Researcher: The target is an unannotated protein from Actinomycetota, possibly a single domain of it: MARQQPVASDLRNLVTSLRMSADFERMGDFAHHVARIARMRYPNTAVPAELVDTIQSMGDVAVALINKVTGLLQSRDINVALEVERDDDEMDRLHRKLFATLLDDAWPHGIETAIDMTLLGRYYERCADHTVSISRRVYFLVTGEYAEKQS

The starting design is a 90-residue minibinder: MKKNKYYKKKKEELIKFLEEIEDPDDFGALYLQFLLLVVWYPEEGEKYFKIAEKLLKKFKKKNPKEKKNVKKLEKYLKFFKKEYKKKIKQ

Predicted structure:
Amino acid sequence: MARQQPVASDLRNLVTSLRMSADFERMGDFAHHVARIARMRYPNTAVPAELVDTIQSMGDVAVALINKVTGLLQSRDINVALEVERDDDEMDRLHRKLFATLLDDAWPHGIETAIDMTLLGRYYERCADHTVSISRRVYFLVTGEYAEKQS
Amino acid sequence: MKKNKYYKKKKEELIKFLEEIEDPDDFGALYLQFLLLVVWYPEEGEKYFKIAEKLLKKFKKKNPKEKKNVKKLEKYLKFFKKEYKKKIKQ
């Protein structure tokens, strides 16, 4: 029978679960914020045509990360945990691309639309950040060690 | 009232909110909005970037559990400074 410290393992599981619960709650708040921005511009489109692909890609990455993390909670496959952390790099790239577009001299939609896009992009980026946080907590739960990025 | 004066007032309002706001995610959202305005309306931009540095340093001290959040905001601060310098050269 494998050695087990039931009290220490239980405490680690409890602390990890409480922190993951906070991450999920914040992601729900961000989804609400995204929906609210869309409603504020109704019946007009909230996202200008030249940003639709970028914003849609950010949403797709966020959904993909959420799906991976949801599956990870059952599987506890640490390879998926490491994959989630690496996949967040695409969200970071898209978020930087968004701001480069908003700051381009050719931007024709004005500052108020740019501010709306700043908020949309931020909420998607925060959602992805929380999936990485959950992924790191699962890695810790399984291994007892914090995930490290090897160069 | 010119747009420059309107957005100068908005930048000053954002500084006030950023000094008082406790929610780390709301801080980040308003912080990026502030940086966007500083680049878009670059008058006194050097002053505003020094204020942005001070605000982020204070946020970091008050929120030690937000390391990844702070690191990303620090990367954006550098990015917006670079874009500001490009804009004032034009």

How does it sit?

Modeller: The structures and binding outcomes are all computational estimates, and none has been measured. The binder lays its second and fourth helices across a helical face of the target. Binder L32, L36, V39, W40, F79 and F80 cover a hydrophobic patch spanning target F99, L103, I111 and I115. Beside this, binder D25 pairs with target R126, while binder K68 and K72 reach an acidic cluster made of target D88, D92, E125 and D129.

Researcher: The first candidate combines A29F and N69L. How does it fare?

Modeller: The pair is predicted to be deleterious. In the second helix, the small A29 only grazes target L119 and R122, whereas phenylalanine rests against both and reaches Y123. In the fourth helix, leucine gives up N69's hydrogen bond to target R122 and its contact with R126. That polar loss may outweigh the added packing, but the edits are not tested separately.

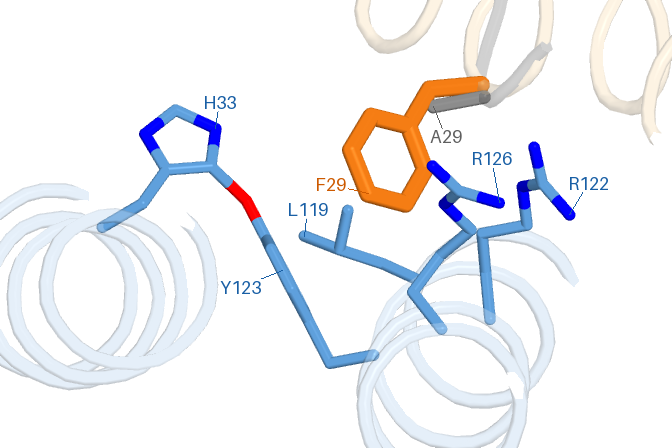
A29F near target L119, R122 and Y123, with the old side chain gray, the new one orange and target residues blue, as in all the close-ups. Here and below, any dashes link polar atoms that lie close in one sampled model; the description keeps to bonds found in a majority of the models.

Researcher: What about D25L, in the second helix?

Modeller: It is predicted to be strongly deleterious. D25 lies against target R26 and F30 and forms a salt bridge with R126. With leucine, the complex has no reliable predicted arrangement, so I cannot describe new contacts. A hydrocarbon side chain probably suits this arginine-rich spot poorly.

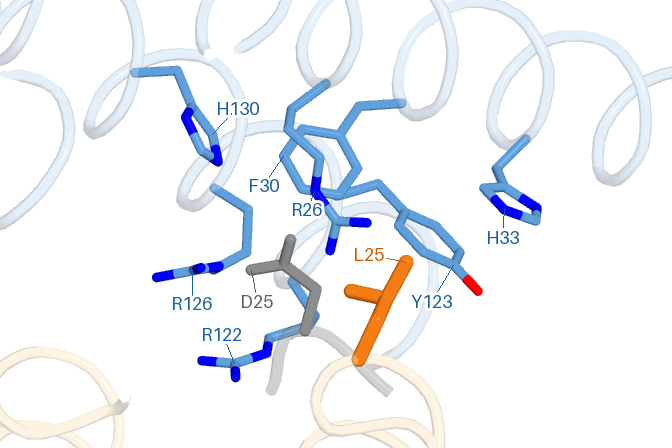
D25L among target R26, F30, R126 and H130.

Researcher: And D25N, which keeps the shape and removes the charge?

Modeller: Strongly deleterious as well, the prediction says. Asparagine still touches target F30, but the R26 contact goes and the salt bridge to R126 becomes a hydrogen bond. With so little change in size, this suggests that the negative charge itself matters.

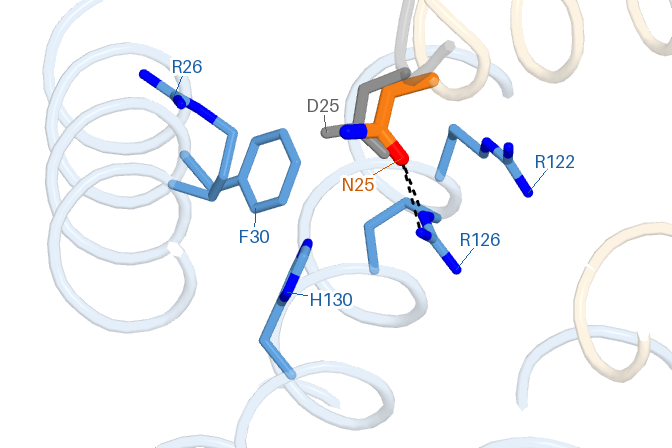
D25N beside target R26, F30 and R126.

Researcher: What happens with A29D?

Modeller: That edit is predicted to be deleterious. Where alanine makes only glancing contact, aspartate presses against target L119 and forms a salt bridge with R122. Those gains do not explain the result. One possibility is that stripping water from a carboxylate next to a leucine costs more than the bridge repays.

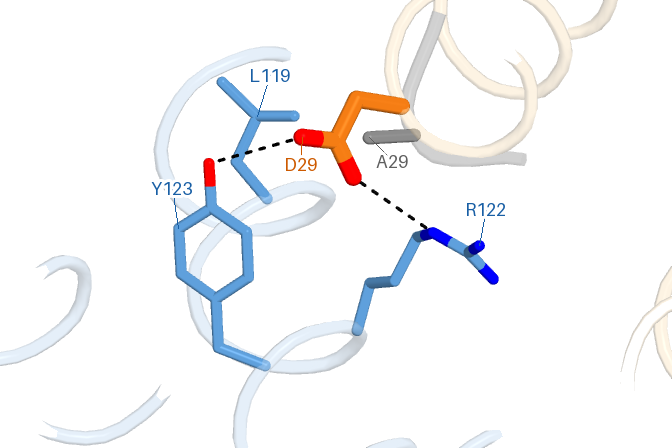
A29D next to target L119, R122 and Y123.

Researcher: How do A29M and W40L do together?

Modeller: They are predicted to be strongly deleterious. Methionine reaches target L119, R122 and Y123, much as phenylalanine does. At the end of the second helix, W40 spreads over target W107, G110, I111 and A114, while leucine meets only L103 and I111. Binder L36 also loses touch with target I111. Losing the broad ring may loosen this end of the interface, though the methionine could share the blame.

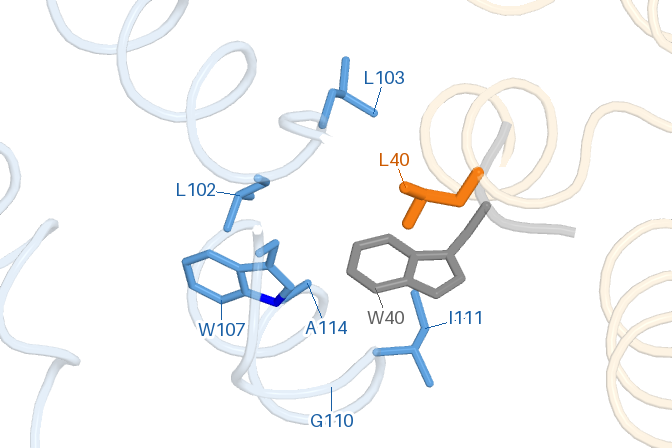
W40L near target L103, W107, G110, I111 and A114.

Researcher: What does K68R do in the fourth helix?

Modeller: It is predicted to be beneficial, and this candidate becomes the current lead. Arginine keeps lysine's salt bridges to target D88 and D129 and adds contact with V132. Both side chains sit near the like charge of target R136. The broad, flat guanidinium group probably covers more surface while still satisfying the acids.

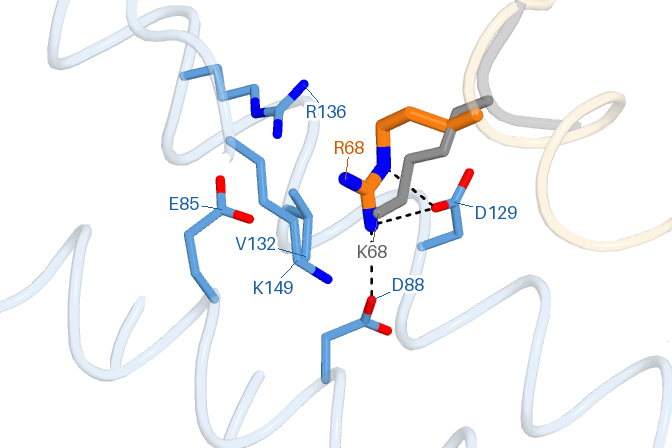
K68R among target D88, D129, V132 and R136.

Researcher: With R68 in place, what about D25R?

Modeller: The prediction is deleterious. In the current lead, D25 forms salt bridges with target R26 and R126. Arginine finds no lasting partner, and binder D23 loses its own bridge to R26. Charge repulsion is a plausible cause, although the contacts do not explain why the setback is smaller than with leucine or asparagine.

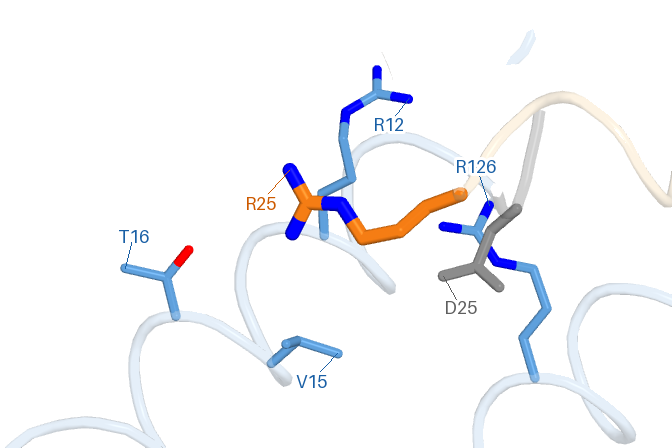
D25R with target R12, V15, T16 and R126, the old binder laid onto the new pose.

Researcher: The next candidate carries W40Y and Y76M. What is the outcome?

Modeller: Together they are predicted to be beneficial, so both join R68 in the current lead. Tyrosine keeps tryptophan's contacts with target W107 and I111, trades G110 for L103, and adds hydrogen bonds to W107 and the backbone of L102. An aromatic ring with a hydroxyl seems well suited to this border between hydrophobic side chains and polar groups. In the fourth helix, methionine stays against target H95, R96 and F99 but gives up Y76's hydrogen bonds to H95 and R96. Those bonds appear dispensable in this combination, but neither edit can be credited alone.

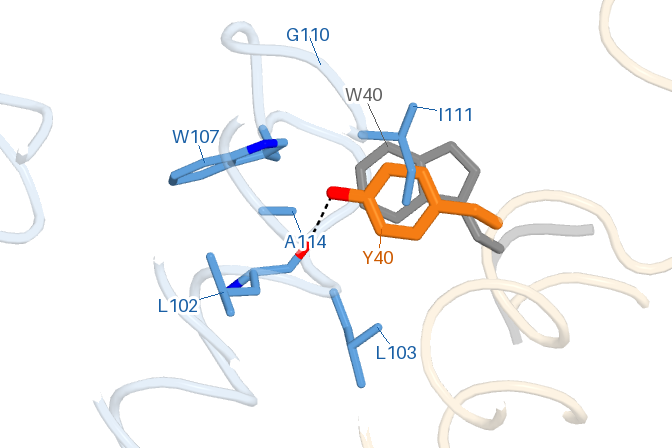
W40Y beside target L102, L103, W107 and I111.

Researcher: What about K72Y with F80I, both in the fourth helix?

Modeller: This candidate is predicted to be deleterious. K72 forms salt bridges with target D88, D92, E125 and D129. Tyrosine lies against D92, H95 and E125 and hydrogen-bonds to H95, but cannot balance the acids. Isoleucine keeps F80's partners, target F99 and L103. Elsewhere, contacts disappear between binder D25 and target H130, binder L32 and target R122, and binder Y41 and target I111. I suspect the lost charge, though the smaller side chain at position 80 may contribute.

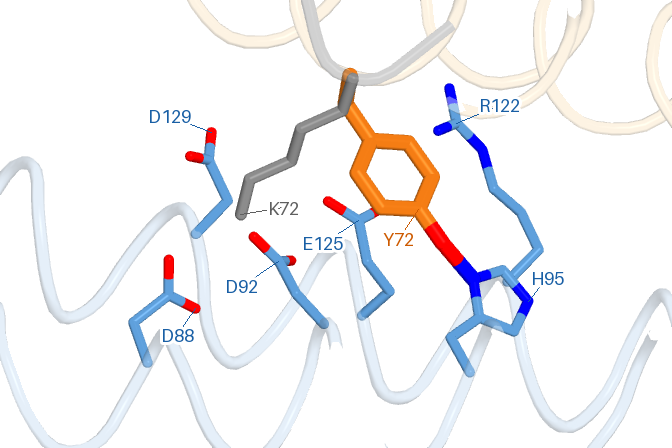
K72Y near target D88, D92, H95, E125 and D129.

Researcher: And the neighbouring edit, L73R?

Modeller: It is predicted to be deleterious. Leucine just brushes target R122. Arginine gains a salt bridge with target E125 but brings its positive charge close to R122. Binder K72 gains packing against target D129, yet binder D25 loses its links to target R26 and H130, and binder L32 comes away from R122. The new bridge seems to come at the cost of disturbing the surrounding contacts.

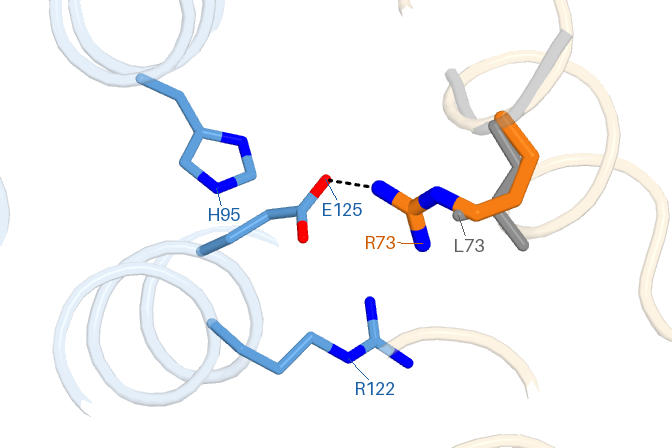
L73R next to target H95, R122 and E125.

Researcher: How does the candidate with K65Y and R68Y come out?

Modeller: Deleterious, by the prediction. K65, in a binder loop, sits near the like charge of target R19, and tyrosine removes that pairing without settling on any partner. Y68 hydrogen-bonds to target D88 and touches D129, but the salt bridges and the contacts with V132 and R136 are gone. Again binder K72 gains packing against D129 while binder D25 loses target R26 and H130. The missing charge at position 68 is a likely cause, though it is not isolated.

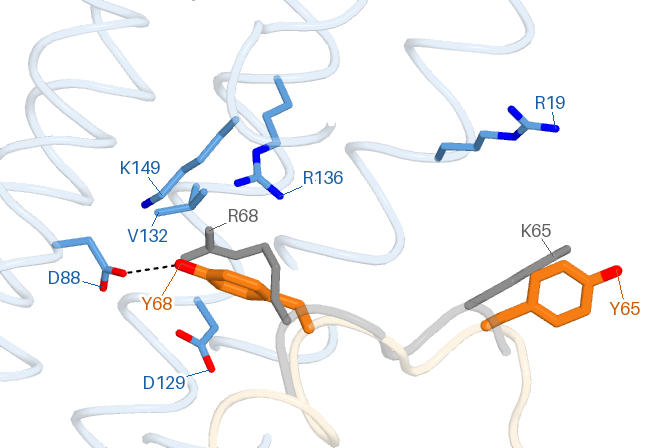
K65Y and R68Y with target R19, D88, D129, V132 and R136.

Researcher: What about K65R by itself?

Modeller: It is predicted to be neutral, and the current lead keeps K65. Arginine sits near target R19 just as lysine does, with the same charge and no new contact.

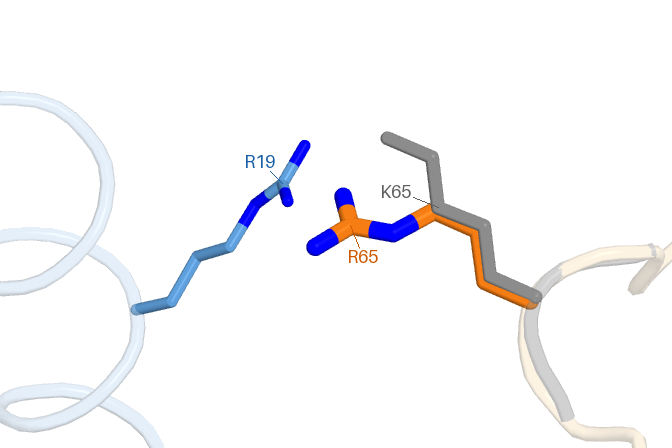
K65R near target R19.

Researcher: And D25M combined with R68Y?

Modeller: That combination is predicted to be strongly deleterious. Methionine lies along target F30, R122, Y123 and R126, but forfeits D25's salt bridges and its hydrogen bond to H130. Y68 touches target D129 and V132 and hydrogen-bonds to D88, in place of arginine's salt bridges. Binder E66 picks up a bridge to target R126 and binder K65 leaves target R19, while binder Y40 parts from target W107. Removing charge at both positions probably costs more than the new contacts return.

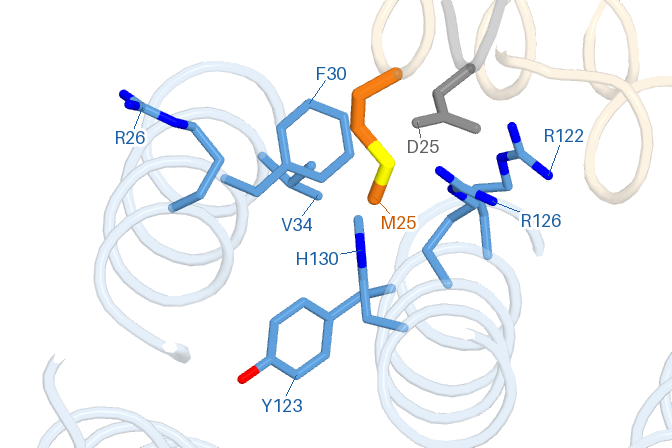
D25M among target R26, F30, R122, Y123, R126 and H130.

Researcher: What does E83F do, further along the fourth helix?

Modeller: The predicted effect is neutral, so it is not carried forward. Glutamate already touches target L103, and phenylalanine adds A100. This position lies at the rim of the hydrophobic patch, where extra coverage may be worth little.

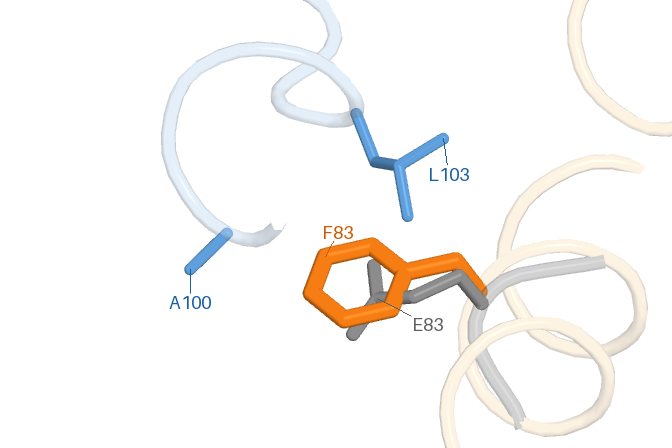
E83F beside target A100 and L103.

Researcher: How about P24N with F80M?

Modeller: These edits are predicted to be strongly deleterious. In the current lead, P24 skims target R122 and F80 rests on target F99 and L103. The candidate yields no trustworthy placement, so contacts cannot explain the outcome. Proline may hold its neighbour D25 in position, and the rigid phenyl ring may fit the patch better than flexible methionine, but either explanation is conjecture.

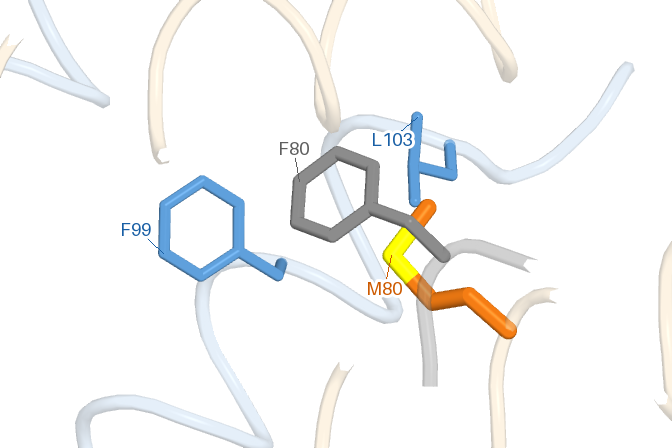
F80M with target F99 and L103, the variant laid onto the earlier design's pose.

Researcher: And R68K together with K72E?

Modeller: The prediction for this pair is deleterious. Lysine at position 68 keeps the bridges to target D88 and D129 but loses contact with V132 and R136, undoing an earlier gain. Glutamate at position 72 replaces lysine's salt bridges with a negative charge near target D92 and E125. Binder M76 also slips off target H95. Both edits plausibly contribute.

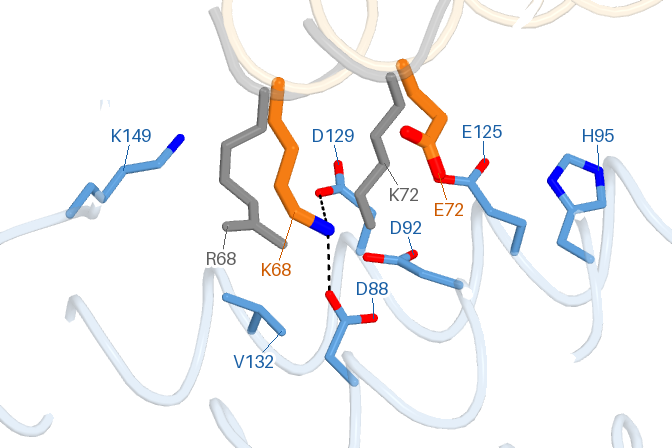
R68K and K72E among target D88, D92, E125, D129 and V132.

Researcher: Which design comes out best overall?

Modeller: The one carrying W40Y, K68R and Y76M. It has a confidently modelled interface and is predicted to bind better than the start: MKKNKYYKKKKEELIKFLEEIEDPDDFGALYLQFLLLVVYYPEEGEKYFKIAEKLLKKFKKKNPKEKRNVKKLEKMLKFFKKEYKKKIKQ

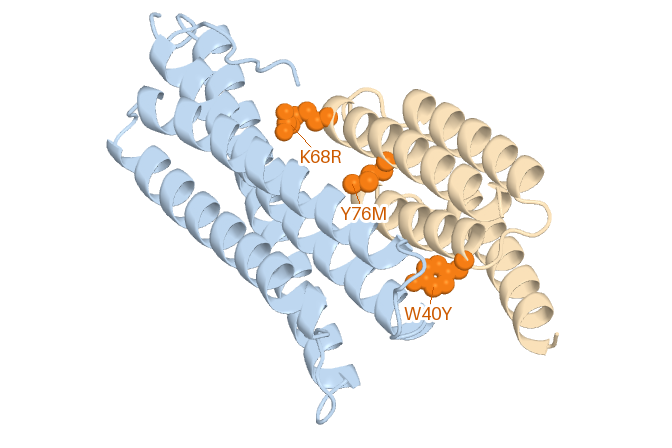
The final complex, with the target pale blue, the binder pale orange and the side chains that differ from the start as orange spheres.

Researcher: So what does this target want from a binder?

Modeller: The predictions favor a hydrophobic surface with well-matched charges beside it. Binder L32, L36, V39, F79 and F80 cover the patch around target F99, L103, I111 and I115, although only F80 among them is varied, and never alone. An aromatic residue at binder position 40 appears to suit the edge by target W107, with tyrosine favored in company with M76.

The clearest preference is for aspartate at binder position 25, facing target R26 and R126, since every replacement tried is predicted to be deleterious. The acidic cluster of target D88, D92, E125 and D129 appears to want positive side chains, with arginine at binder position 68 and lysine at 72. Binder positions 65 and 83 tolerate the single swaps tried.

The predictions argue against removing or reversing the charges at binder positions 25, 68 and 72, and against putting arginine at 73, beside target R122. They also favor leaving A29 as it is, since no candidate that enlarges it improves, even with a new salt bridge or more packing.